# Side-chain recognition of an HK97 gp10 family phage protein

The target was an HK97 gp10 family phage protein from Actinomycetota.

Target sequence: MERAAVDIDLLAASLRADSSDAGTFVEGLARKLEDLLPGRVKVQRSRSGMFGPKVVRKIAVEAGGQRLELQRTEGNAVETKLARVSGGIVLKSEPVTTDVWLSTLGQVLQAEAERSEQIRQALERLLLN

Starting binder: MDELVRLYVRLFLLILLRDIYRSRVRRRREGGGEEEEEALREIYEAIEDTYRRMRRIVYRRLA

Folding the sequences together gives this model.
């Protein structure tokens, strides 16, 4: 318990501390989630100018009866929200702290990997290569 | 609850954290940053510990 909380606390603090840290996290997270949960992840990317690189601006994940949203703000921070999904309808999104969002993401990934051999194997490939 | 799956998720989060701290250490190499280097070493140790725990579970299931 304490170790898991420490990992999440460090991630949350890192996302609050520096625009470069938020960028590194968001880019890595988007790639990994697209691999793990194909068809359940929407990643919005945009360019800085017409010829700039595309960067991730928003990640949305629908799993476990929830929609988990993360987006970058103009202030170099991230904004994290959760919404419940009931009967295919996304209910009101509520802002949550980054710590809560990361913990919820971990719980969702664990539940999905426990129910789906395909997702479990994708996690294994991603982490053990 | 599957302990192996829990460890996979922990490893997923640790790898994201590692990438942040690797980037920080690169940025601060010329100006110091011993605390970030120590944190990065602790993250690598946690990753290795997670791998060891996963290997023990796999070997136990094969036995």
């Amino acid at each position: 318990m304490e170790r898991a909380a420490v990992d999440i606390d460090l991630l949350a603090a890192s996302l609050r501390a520096d625009s470069s840290d938020a960028g590194t996290f968001v880019e890595g997270l988007a790639r990994k989630l697209e691999d793990l949960l194909p068809g359940r992840v929407k990643v919005q990317r945009s360019r800085s100018g017409m010829f700039g690189p595309k960067v991730v601006r928003k990640i949305a994940v629908e799993a476990g009866g929830q929609r988990l949203e993360l987006q970058r703000t103009e202030g170099n921070a991230v904004e994290t929200k959760l919404a419940r999904v009931s009967g295919g309808i996304v209910l009101k999104s509520e802002p949550v702290t980054t710590d809560v969002w990361l913990s919820t993401l971990g719980q969702v990934l664990q539940a999905e990997a426990e129910r789906s051999e395909q997702i479990r194997q994708a996690l294994e490939r991603l982490l053990l290569n | 609850m599957d302990e192996l799956v829990r460890l996979y998720v922990r490893l997923f989060l640790l790898i994201l954290l590692r990438d942040i701290y690797r980037s920080r250490v690169r940025r601060r190499r010329e100006g110091g940053g011993e605390e970030e280097e120590e944190a990065l070493r602790e993250i690598y140790e946690a990753i290795e510990d997670t791998y060891r725990r996963m290997r023990r579970i796999v070997y136990r299931r094969l036995a």

All structures and effects on binding described here are a computational model's estimates, and none was measured.

## 1. M1F, F12Q and D49N

The first mutant combined M1F, F12Q and D49N; predicted binding dropped sharply relative to the parent, the best design so far. Binder F12, in the first helix, had nestled among target L29, K32, L36, L109, L126 and L127, whereas M1 and D49 had no consistent partners. The mutant could not be placed reliably. Polar glutamine in a greasy pocket was the likeliest cause, although it was not tested alone.

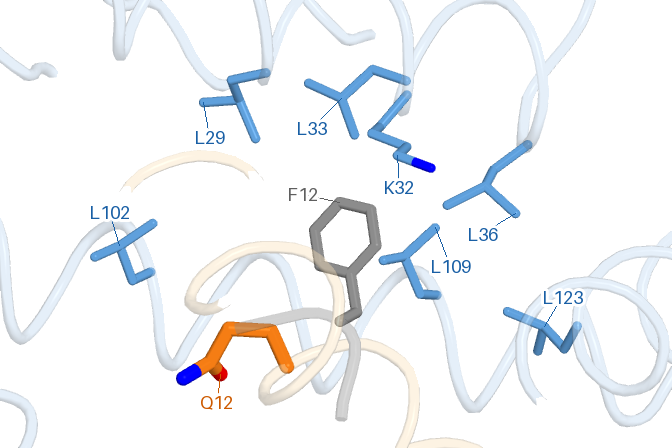
F12Q near target L29, K32, L33 and L109, with the old side chain gray, the new one orange and target residues blue. Dashes in these pictures mark polar contacts in a single prediction; the text goes by what most predictions agree on, which may be fewer bonds.

## 2. R10K, F12Y and D49K

Per the model, R10K, F12Y and D49K together probably impaired recognition severely, leaving no dependable complex. Binder R10 had formed a salt bridge with target D7, and lysine kept the charge but shortened the reach. Tyrosine may have forced a hydroxyl among the leucines around F12, while D49K reversed a charge on the second helix. Their effects could not be separated.

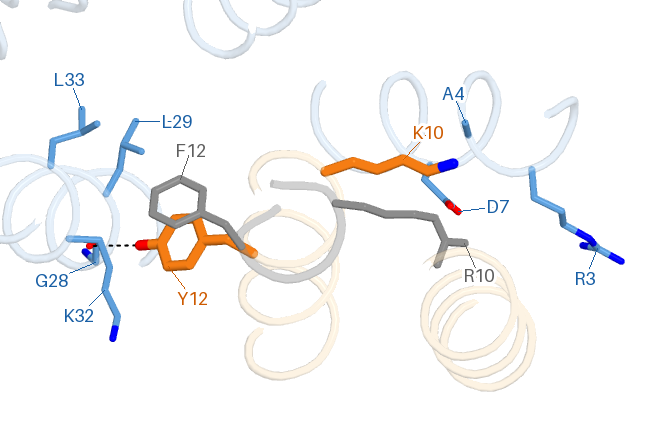
F12Y and R10K with target R3, D7, L29 and K32.

## 3. L16W

With L16W, the binder was predicted to grip the target far worse, and its position became uncertain. L16 had lain against target F25, G28, L29 and K32. Glycine lets a neighboring side chain approach the helix closely, and this shallow seat probably had room for leucine but not for an indole.

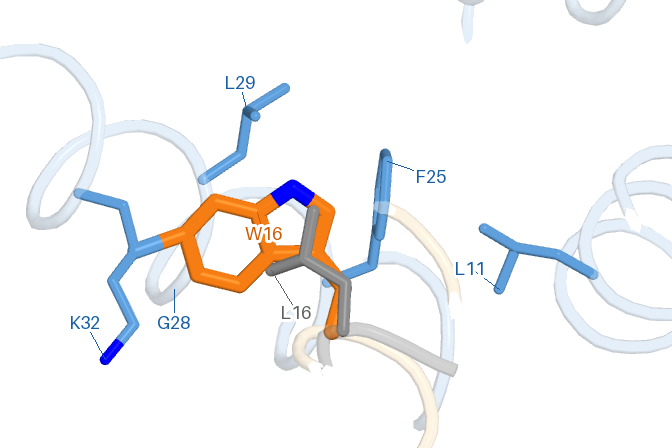
L16W beside target F25, G28, L29 and K32.

## 4. R6N

R6N was tried; computed binding fell. Binder R6 had only grazed target Q110, yet the mutant had no well-defined placement. So faint a contact did not explain the loss, though asparagine's low helix propensity may have contributed.

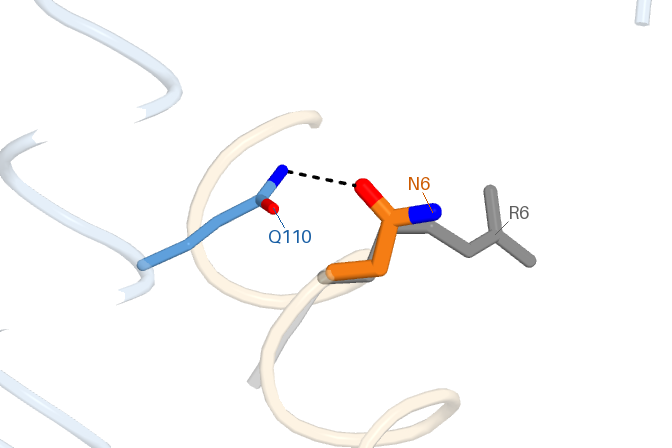
R6N beside target Q110.

## 5. L13Q

The model suggested that L13Q weakened recognition. Binder L13 had just reached target I8 and L11, and no trustworthy arrangement emerged with glutamine. An amide was presumably a poor match for these nonpolar neighbors.

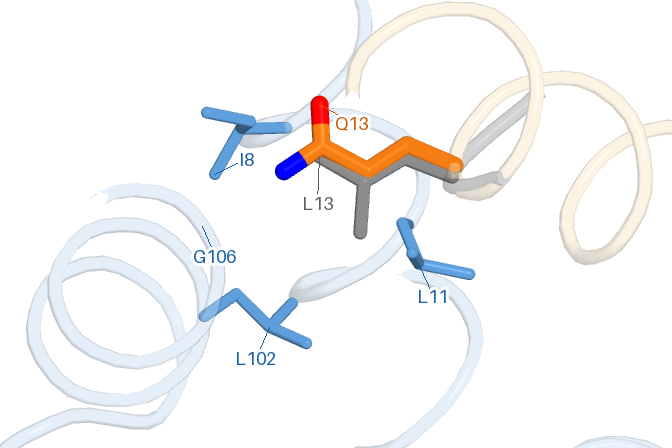
L13Q near target I8, L11, L102 and G106.

## 6. L13I, L17V and R24H

With L13I, L17V and R24H, the expected grip was much poorer, and the binding mode was unresolved. Binder L17 had rested on target L10 and L11, while R24 had hydrogen-bonded to target S14 and formed a salt bridge with target D21. Valine and histidine were perhaps too short for these jobs, and the β-branched residues at 13 and 17 may also have strained the helix.

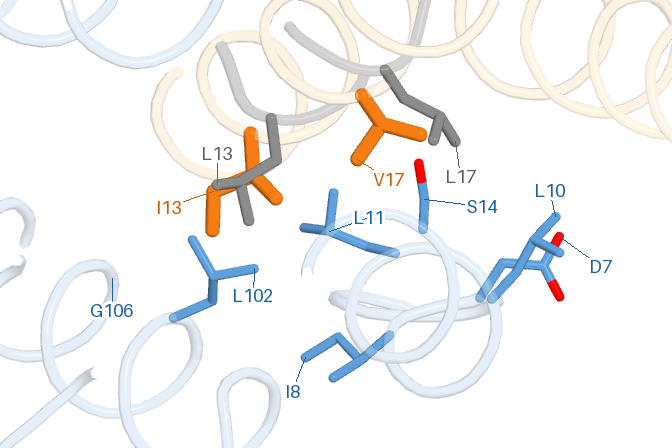
L17V and L13I near target I8, L10, L11 and S14.

## 7. M1E, D2H and F12W

M1E, D2H and F12W were tried together; binding declined in the model, which found no convincing complex. Binder D2 had lain against target E114, so removing its charge might have seemed harmless. Tryptophan may have overfilled the leucine-lined pocket of F12, but the two N-terminal substitutions could not be ruled out as causes.

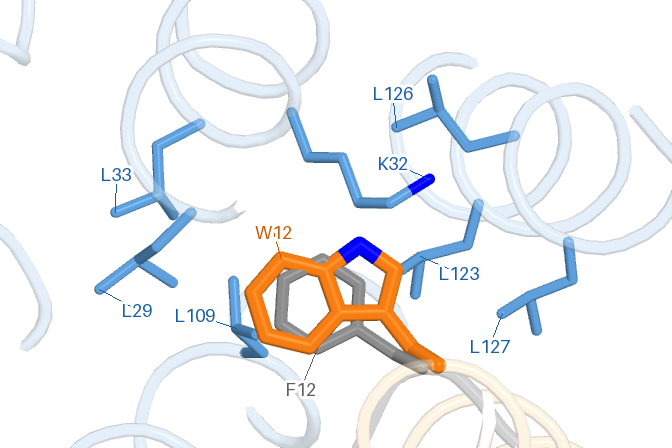
F12W among target L29, K32, L33, L109 and L126.

## 8. M1N

According to the model, M1N probably impaired recognition. Binder M1 lay in the loop at the start of the chain, with no lasting hold on the target, and the mutant's placement was uncertain. The contacts offered no explanation.

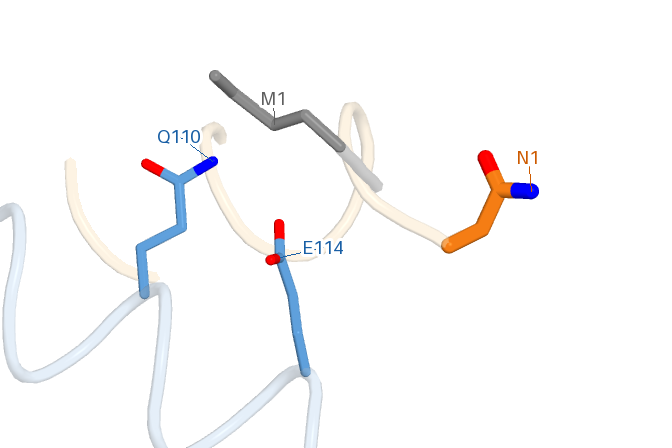
M1N, overlaid on the parent's pose, near target Q110 and E114.

## 9. Y8L

With Y8L, the binder was predicted to grip better, and this mutant became the parent. Y8, in the first helix, had leaned on target L123, E124 and L127 and hydrogen-bonded to E124. Leucine touched the same residues without that bond. The bond was evidently dispensable, and a compact aliphatic side chain may have fitted the target's leucines more comfortably.

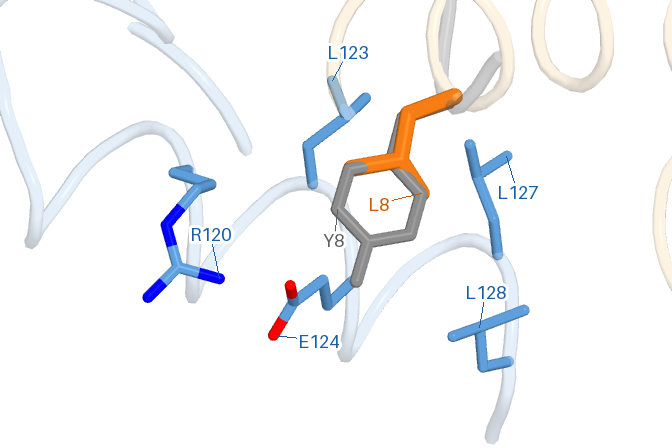
Y8L against target L123, E124 and L127.

## 10. I15Y, I20H and R24L

I15Y, I20H and R24L were tried on the new parent; modelled binding dropped steeply. Y15 retained isoleucine's contact with target L127 and added a hydrogen bond to its backbone, while binder D19 gained a salt bridge with target K32. However, I20 had spanned target S14, D21 and F25, and histidine kept only F25. L24 gave up arginine's bonds to target S14 and D21 and merely brushed target D18. Losses at this end of the helix probably outweighed the gains.

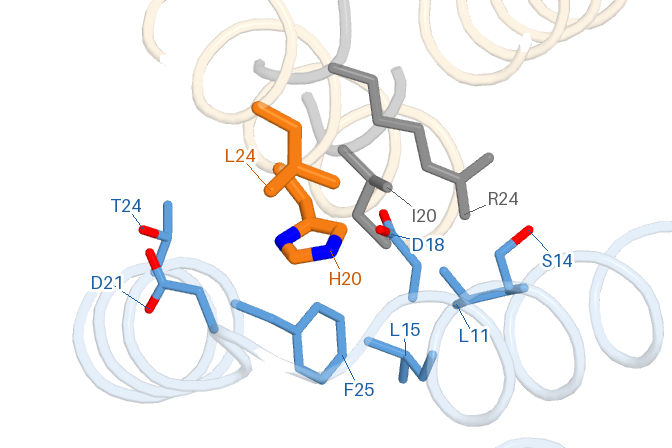
I20H and R24L near target S14, D18, D21 and F25.

## 11. L11Y, L13S and I20L

Per the model, L11Y, L13S and I20L probably damaged recognition badly, and no reliable pose remained. Binder L11 had touched target L127, and binder L13 had met target I8 and L11. Serine withdrew nonpolar surface, tyrosine added bulk, and leucine altered the branching that faced target S14, D21 and F25. Any of these could have mattered.

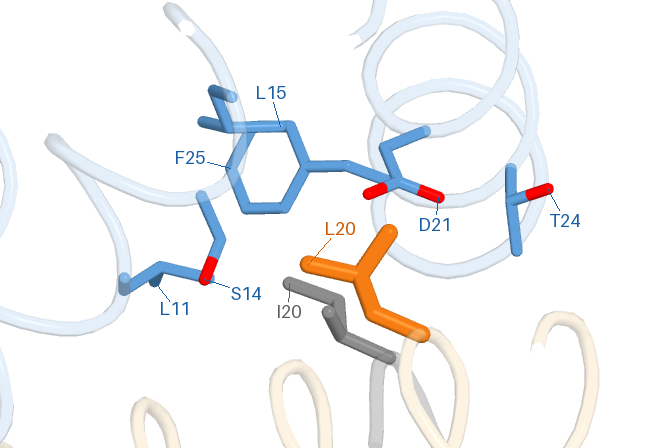
I20L beside target S14, D21 and F25.

## 12. V9T

With V9T, the computed grip was far weaker. Binder V9 had fitted against target G106, L109 and Q110, whereas threonine held only G106. Because the two side chains are nearly the same shape, the result pointed to polarity: a hydroxyl replacing a methyl probably shed water without finding a compensating partner.

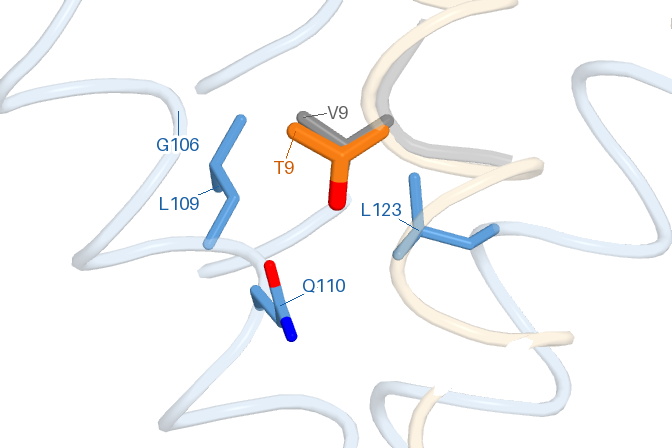
V9T against target G106, L109 and Q110.

## 13. L7W, Y21N and R24S

L7W, Y21N and R24S were tried; predicted binding fell heavily, with no credible placement. Binder L7 had no regular partner, and Y21 had only skimmed target L10 and S14. Losing R24's bonds to target S14 and D21 was the clearest suspect, consistent with the histidine and leucine mutants, although each carried other substitutions.

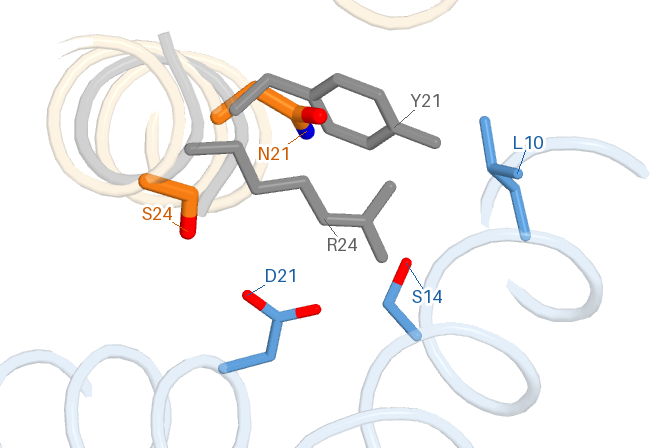
R24S and Y21N, overlaid on the parent's pose, near target L10, S14 and D21.

## 14. L13F

The model indicated that L13F probably enhanced recognition, and it joined Y8L in the parent. Leucine had contacted target I8 and L11. Phenylalanine kept I8 and extended to L102, L105 and G106 on another target helix. The ring apparently filled a hydrophobic recess that leucine had left partly empty, which also fitted the poor showing of mutants with glutamine, isoleucine or serine here.

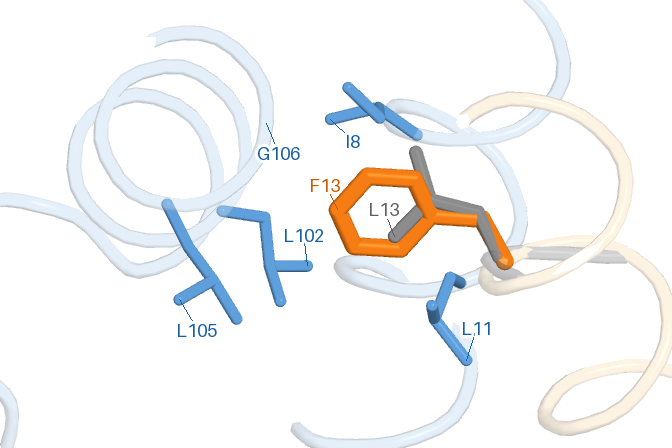
L13F among target I8, L11, L102, L105 and G106.

## 15. I15Q, M54I and Y59E

With I15Q, M54I and Y59E, the binder was expected to grip better, and all three were carried forward. I15 had simply touched target L127, whereas glutamine lay against target L126 and hydrogen-bonded to its backbone and to target K32. On the binder's second helix, position 54 shifted from target L128 to L127, and position 59 remained out of contact.

Binder D49 also gained a salt bridge with target R3, while Y51 lost its contact with target L128 and its bond to the L127 backbone. Q15's new bonds were a plausible source of the gain, but no mutant isolated them.

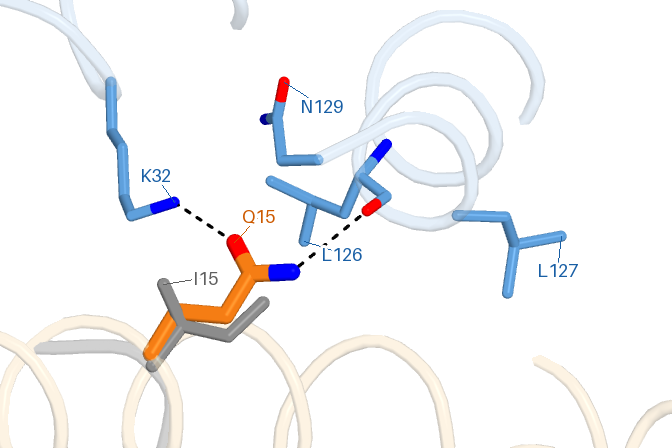
I15Q beside target K32, L126 and L127.

## 16. S23H, A39T and V58K

S23H, A39T and V58K were tried; binding held about steady, per the model, and the parent was retained. H23 brushed target S20 as well as T24, which serine had already grazed. At previously uninvolved positions, T39 just reached target L10 and K58 formed a salt bridge with target E124. Binder Q15 switched its backbone partner from target L126 to L127. The added peripheral contacts brought no net benefit, perhaps because water competed for them.

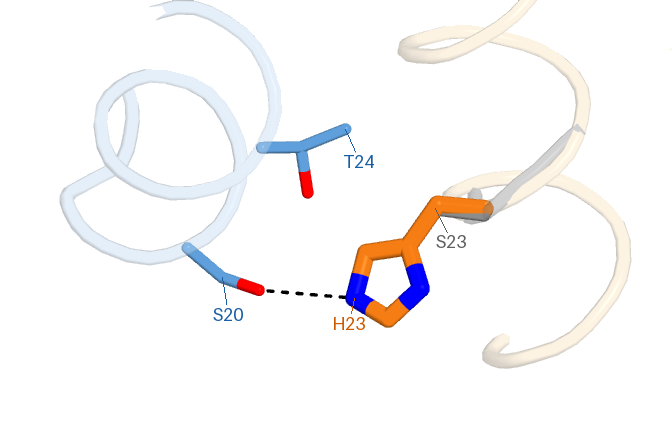
S23H near target S20 and T24.

## What the target favored

The best design came from mutant 15 and carried Y8L, L13F, I15Q, M54I and Y59E. Its interface was confidently modelled, and its predicted binding was far better than that of the starting binder.

Final binder: MDELVRLLVRLFFLQLLRDIYRSRVRRRREGGGEEEEEALREIYEAIEDTYRRIRRIVERRLA

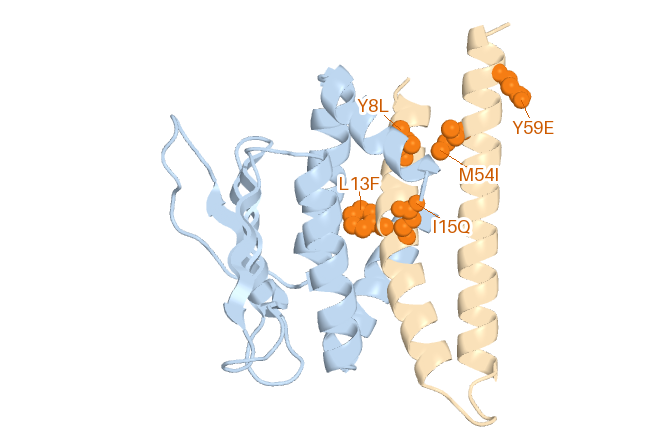
The final complex, with the target pale blue, the binder pale orange and the substituted side chains as orange spheres.

The predictions favored a closely fitted hydrophobic face on the binder's first helix. Single substitutions supported leucine at 8 against target L123 and L127, nonpolar valine at 9 against target G106 and L109, phenylalanine at 13 reaching target L102 and L105, and leucine at 16 over target G28. Combined mutants argued less directly for keeping F12 in its leucine-lined pocket, L17 against target L10 and L11, and I20 against target F25.

Around this core, the favored design had polar side chains with defined partners: binder R10 with target D7, binder R24 with target S14 and D21, and binder Q15 with target K32 and the L126 backbone.

The predictions disfavored polar groups at 9 and 13, tryptophan at 16 and, more tentatively, replacement of F12 or R24. Asparagine at 1 or 6 also fared poorly, for unclear reasons. Extra hydrogen bonds and salt bridges at the rim did not reliably help, so matching the shape and polarity of the core came first.